The target was a SnoaL-like domain-containing protein from Pseudomonadota.

Target sequence: MMNSATQLLQSYIEGPHDAASVLSLFAEDGVLEAPYFATFGMPWQFKGHAALAATFGHLPHIYPDLRFENLRITCESDHVAVGEYEFIATSAKTGRRVHQLSNITVVEKRGRISLLREFQNIAEIALALFADGLAGVDIPVDRALRIGAYSGQS

Starting binder: FLDQFSDFGRQVVYALLDIATVGVSNGSEEDGLAYARFLMRFYGVEDEEEKKMLEEAFEETYEKLKQ

Folding the sequences together gives this model.
């Protein structure tokens, strides 16, 4: 039996967050997107298992106590699930806390995640991760997200 | 090689393979470099010469992975 988009979203939020566990949910060419990361100049797409493994493998060095809580499925269909959940963490560098509501969409193909897209409160992320918080944030105009420039196709 | 870098810079060096992998897998050296700069800021690398050395190390790693 193949996993539904809803089951994949549930597994992503409620399951183990180590790189191997997360990768088992993604298609080999699956993509994670966090579009608001572009706001402070970071890459916002991570395409395929190698990029995902690198990113999720590094995540505990940033947020050693990261957890997700209180998933609410807000919309679901045959191959798409949309939800909200709480992102809870402490920055290893600054000791500052993150506790935010995040929006997340999972697109399923053949029982695996083909696209996971999430939107986070980037102001809270910057305040937690950087010693100077938002003071040094410089958004390159040419990297700002626009409809049409950042296709939803995965 | 590691003795050239501060403790903070060494944290970025340990991540070079990972950040270059993101760049190669995304098909964008710019994405990898942006990730490197994010980690420099996160770990607190402030010395401009050290940043330059780390960016050069990233570029070398990226080119080797791209082959």
């Amino acid at each position: 039996m193949m996993n539904s988009a809803t089951q994949l979203l549930q597994s992503y939020i409620e399951g183990p967050h180590d790189a191997a566990s997360v990768l088992s949910l993604f298609a080999e060419d699956g993509v994670l997107e966090a579009p608001y990361f572009a706001t402070f100049g970071m890459p916002w797409q991570f395409k395929g298992h190698a990029a995902l493994a690198a990113t999720f493998g590094h995540l505990p060095h940033i947020y050693p106590d990261l957890r997700f809580e209180n998933l609410r499925i807000t919309c679901e269909s045959d191959h798409v699930a949309v939800g909200e959940y709480e992102f809870i963490a402490t920055s290893a560098k600054t000791g500052r806390r993150v506790h935010q509501l995040s929006n997340i969409t999972v697109v399923e193909k053949r029982g695996r995640i083909s696209l996971l897209r999430e939107f986070q409160n980037i102001a809270e992320i910057a305040l937690a991760l950087f010693a100077d918080g938002l003071a040094g944030v410089d958004i390159p105009v040419d990297r700002a997200l626009r409809i049409g420039a950042y296709s939803g196709q995965s | 090689f590691l003795d050239q870098f501060s403790d903070f810079g060494r944290q970025v060096v340990y991540a070079l393979l990972d950040i270059a992998t993101v760049g190669v897998s995304n098909g964008s050296e710019e994405d990898g470099l942006a990730y490197a700069r994010f980690l420099m800021r996160f770990y607190g690398v402030e010395d401009e010469e050290e940043k330059k050395m780390l960016e050069e190390a990233f570029e070398e790693t990226y080119e080797k992975l791209k082959q």

None of these binders was made or assayed, so every structure and effect on binding is a prediction.

The first mutant, D18E/A34G/F38Q, scored far below the starting design, which served as the initial template. No reliable binding mode emerged. In the template, F38 on binder helix 2 lay against target M42, I62, L129 and F130, a hydrophobic patch that a polar glutamine would probably suit poorly. The mutant also lengthened D18, which rested on target A54, and put a helix-destabilizing glycine at position 34, so the cause could not be isolated.

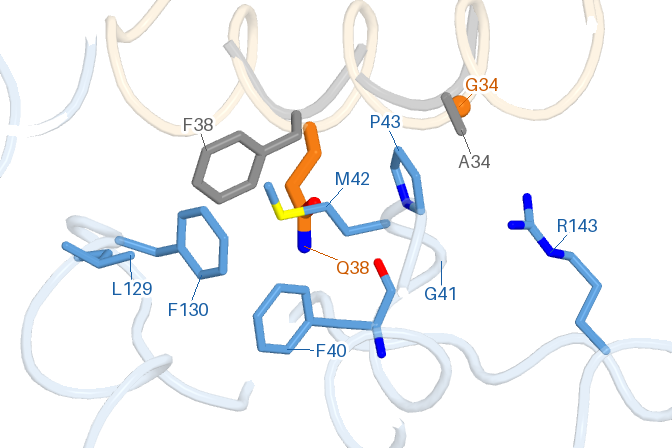
F38Q and A34G laid onto the template's pose near target M42, P43, L129 and F130, with old side chains gray, new ones orange and target residues blue. Only one of the repeated predictions is pictured each time, with dashes for its possible hydrogen bonds; the text goes by what most predictions agree on, which may be fewer bonds.

With N26E/F38Q/L39T, computed binding dropped sharply and the placement became uncertain. Besides the ring at position 38, this mutant replaced N26, whose amide had hydrogen-bonded to the backbone of target Q45 and K47. Glutamate is longer and cannot donate a hydrogen bond. Threonine may also have been too short to reach target H58 as L39 had.

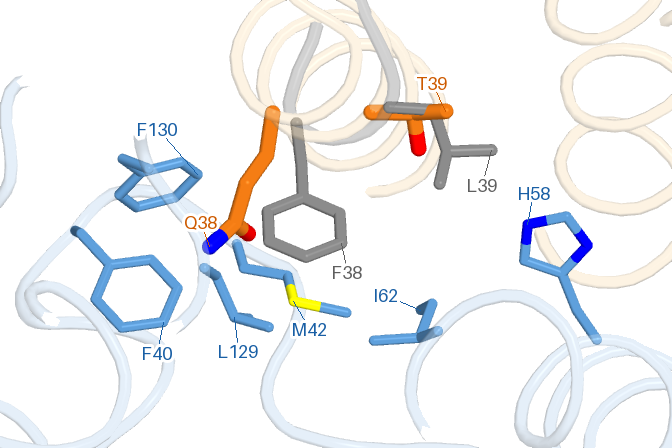
F38Q and L39T laid onto the template's pose beside target M42, H58, I62 and F130.

T21N/S25D/Y35K was a much poorer predicted binder, without a dependable docked structure. T21 and S25 on binder helix 1 had sat against target A50, A51 and A54, while Y35 had covered target M42 and P43. An amide and two charges were plausibly a poor match for these nonpolar surfaces.

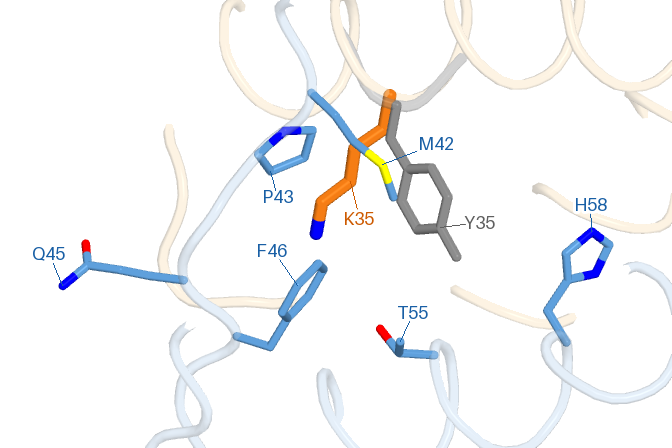
Y35K laid onto the template's pose near target M42, P43 and F46.

The modelled interaction got weaker with D7E/G23A/K64E. None of these positions touched the target consistently, before or after. Even so, binder S25 came away from target A51, L39 left target H58, and N26 lost its hydrogen bond to target K47. The effect appeared indirect, and the contacts did not reveal its source.

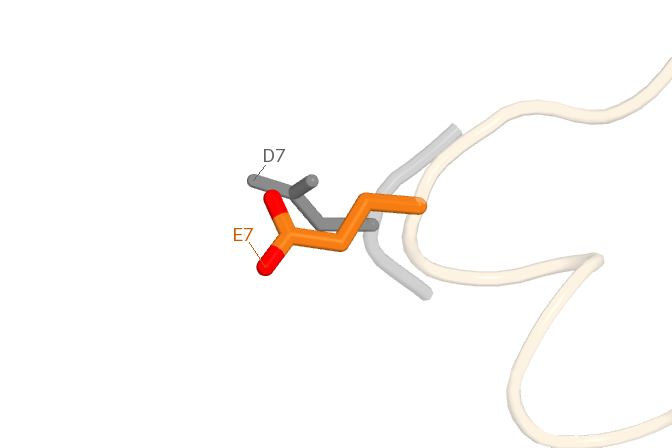
D7E, with no target residue close enough to be drawn.

S25A/N26D/R41K scored well below the template, and its position on the target was unresolved. R41 had leaned on target F130, formed a salt bridge with target D132 and hydrogen-bonded to the backbone of target G133. Lysine keeps the charge but lacks arginine's flat, multi-donor tip. Aspartate at 26 likewise kept the shape of asparagine without its donor group, and either loss could have mattered.

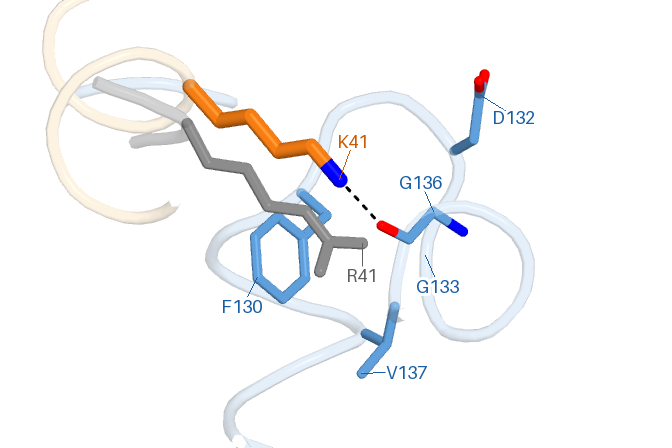
R41K beside target F130, D132 and G133.

Computed binding also fell steeply for D18I/N26G/R41W, which yielded no trustworthy complex. Glycine left no side chain to bond with the target backbone at Q45 and K47, and tryptophan could not pair with the charge of target D132. Any separate effect of isoleucine next to target A54 was hidden.

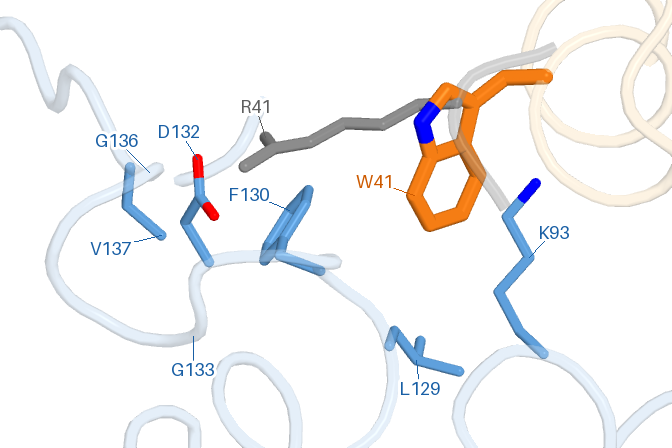
R41W near target K93, F130, D132 and G133.

A34V/F38I/R41N made the modelled interaction far weaker, with no settled binding mode. Isoleucine kept position 38 hydrophobic, but it is smaller than phenylalanine and may not have spanned the same patch. Asparagine removed the reach and charge of R41. Valine enlarged a residue that had only grazed target G41 and P43, and its contribution could not be separated.

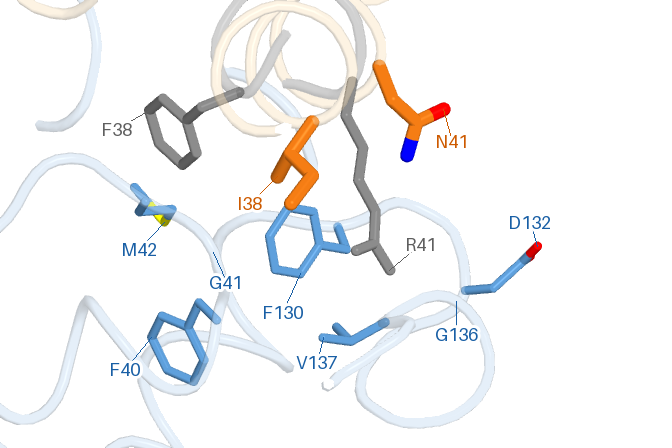
F38I and R41N among target M42, F130 and D132.

Y14F/S25A/E49K scored about level with the template and was not kept. Positions 14 and 49 had no lasting target contact in either form. Where S25 had rested on target A51, alanine only brushed A51 and K47, and the neighbouring binder N26 lost its hydrogen bond to K47.

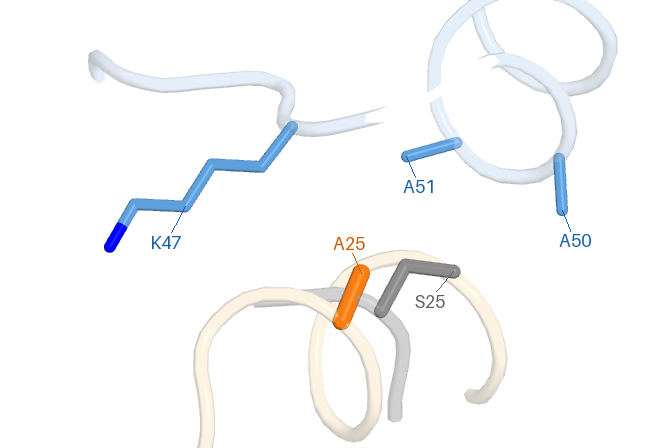
S25A next to target K47, A50 and A51.

Y14F alone was a better predicted binder and became the template. Neither ring at this helix 1 position engaged the target steadily, so the contacts did not explain the gain. The previous mutant had carried the same mutation, suggesting that S25A, E49K or both had offset its benefit.

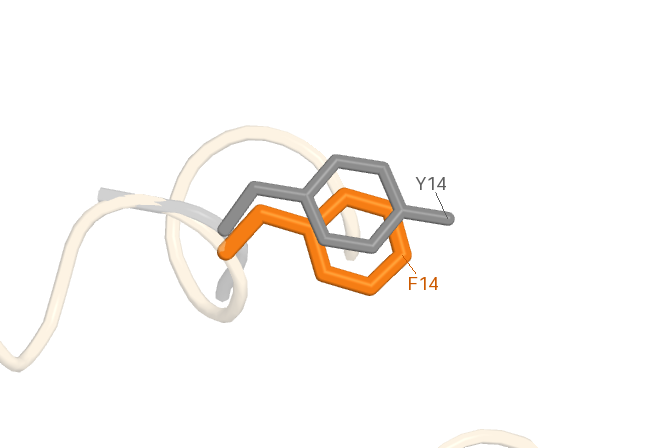
Y14F, with no target residue within drawing range.

For F8S/F38L/F42H, computed binding went down a long way and no convincing pose was found. F42 had fitted against target I62, K93 and L129, sharing part of its hydrophobic patch with F38. A smaller leucine and a more polar histidine probably covered this surface less well. F8 had made only glancing contact with target K93.

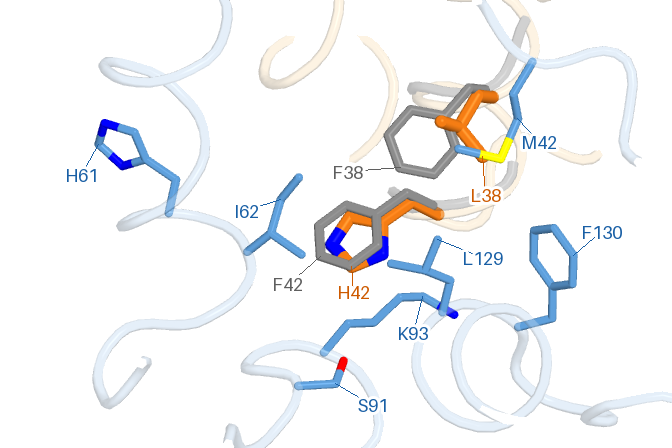
F42H and F38L near target M42, I62, K93 and L129.

F8Y/F42Y/Y43G scored below the template. Y8 made no consistent contact. Y42 lay against target K93, L129 and F130 and bonded to K93 through its backbone, but lacked the contact with target I62, which binder F38 also lost. Glycine removed the hydrogen bonds from Y43 to target H58 and K93. Binder D18 picked up H58 and Y35 gained target M42, while S25 lost target K47 and A51. The rearranged interface apparently did not make up for what had gone.

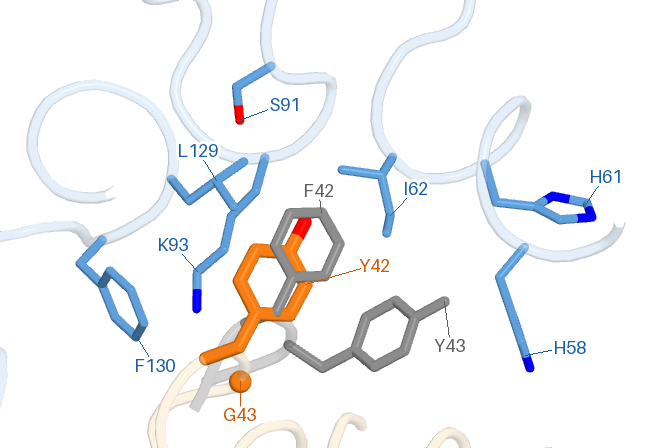
F42Y and Y43G beside target H58, I62, K93 and L129.

The single mutation D31Y gave a far poorer predicted binder that could not be placed reliably. D31, early in helix 2, had touched target P43 in the starting design but had no stable contact in this template. Lost contacts therefore did not account for the result. A bulky ring may have crowded the edge of the interface.

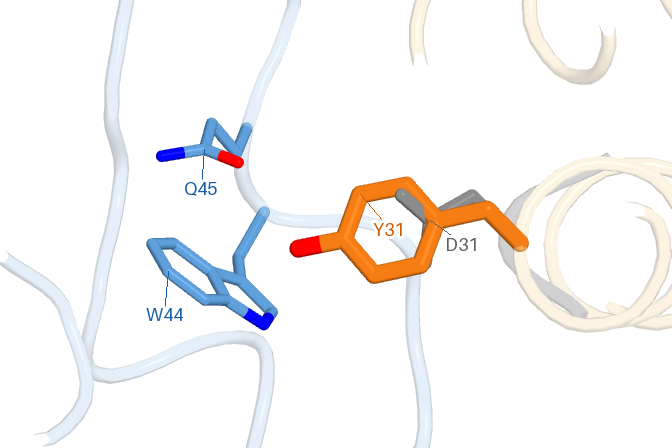
D31Y near target W44 and Q45.

Computed binding went up with F8D/E60K/K64E, and all three mutations were carried forward. D8 formed a salt bridge with target K93, which phenylalanine had only skimmed. Binder Y35 also gained contact with target M42, and F38 with target F40. Positions 60 and 64 on helix 3 stayed out of the interface. The new charge pair was the likeliest explanation, although F8D was never tried alone.

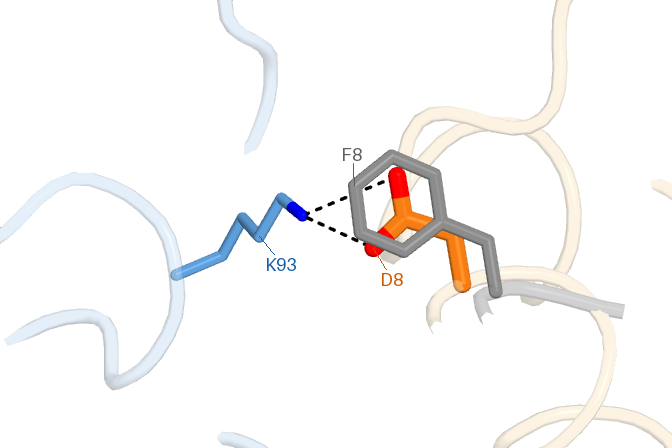
F8D beside target K93.

R41F weakened the modelled interaction. The ring settled against target K93, L129 and F130, and its backbone bonded to K93, but arginine's links to target D132 and G133 were gone. So were the salt bridge from binder D8 to K93 and the contacts of binder T21 and D31 with target A54 and P43. Extra hydrophobic packing seemed a poor substitute for these interactions.

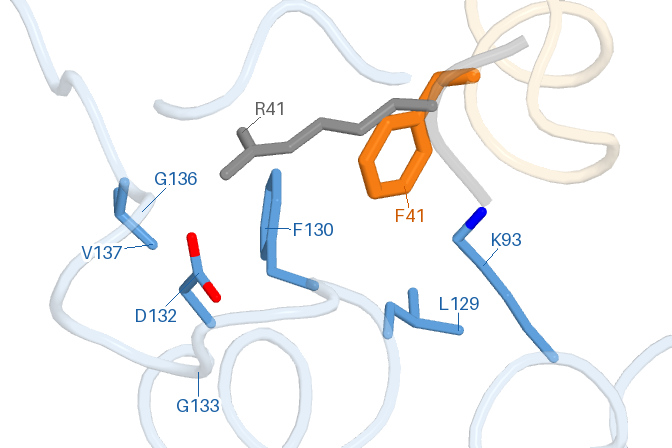
R41F among target K93, L129, F130 and D132.

F38Y left computed binding essentially unchanged, and the template kept phenylalanine. Tyrosine held on to target M42, L129 and F130 and added P43, while giving up F40 and I62. Elsewhere, binder N26 gained packing against target K47, and T21, D31 and Y35 lost contacts. An aromatic ring here evidently tolerated a hydroxyl without profiting from it.

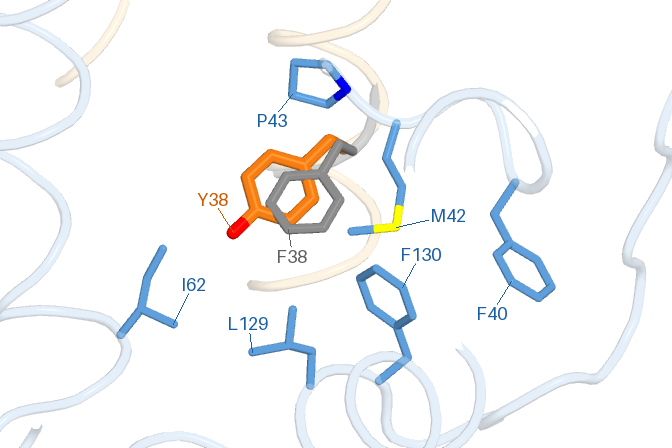
F38Y near target M42, P43, I62, L129 and F130.

L17Q/A34V/A36L scored above the template and replaced it. V34 nestled against target M42 and P43, where alanine had hardly reached the target, while positions 17 and 36 remained without regular contacts. Binder F38 exchanged target F40 for P43 and N26 gained packing on target K47, though D31 lost P43 and Y35 lost M42. Valine plausibly filled a small gap, but it was not tested alone. Its earlier appearance in a low-scoring mutant had coincided with the loss of F38 and R41.

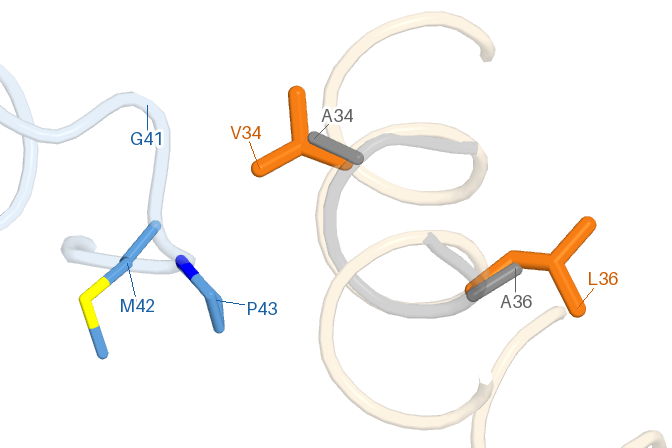
A34V and A36L, with target G41, M42 and P43.

That mutant was the best overall, a far better predicted binder than the start, with a confidently modelled interface. It carried F8D/Y14F/L17Q/A34V/A36L/E60K/K64E.

Final binder: FLDQFSDDGRQVVFALQDIATVGVSNGSEEDGLVYLRFLMRFYGVEDEEEKKMLEEAFEKTYEELKQ

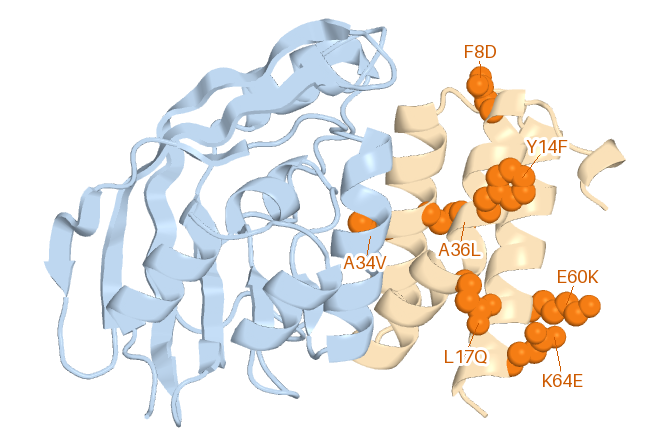
The final complex, with the target pale blue, the binder pale orange and side chains that differ from the start as orange spheres.

For this target, the predictions favored a hydrophobic centre on binder helix 2. That meant an aromatic ring at 38 over target M42, P43, I62, L129 and F130, with F42 beside it on target I62, K93 and L129. V34 and Y35 covered the target's M42–P43 loop, and L39 and Y43 met target H58. On helix 1, D18, T21, V22 and S25 fitted against target F46 and the alanine-rich helix face at A50, A51 and A54.

Around this packing, the predictions favored matched polar groups: arginine at 41 for target D132, aspartate at 8 for target K93, asparagine at 26 for the target backbone at Q45 and K47, and tyrosine at 43 to hydrogen-bond with target H58. The clearest things to avoid were tyrosine at 31 and phenylalanine in place of R41, each tested alone. Combined mutations also argued, less directly, against a nonaromatic residue at 38, replacing N26, F42 or Y43, and adding charges against the target's nonpolar surfaces.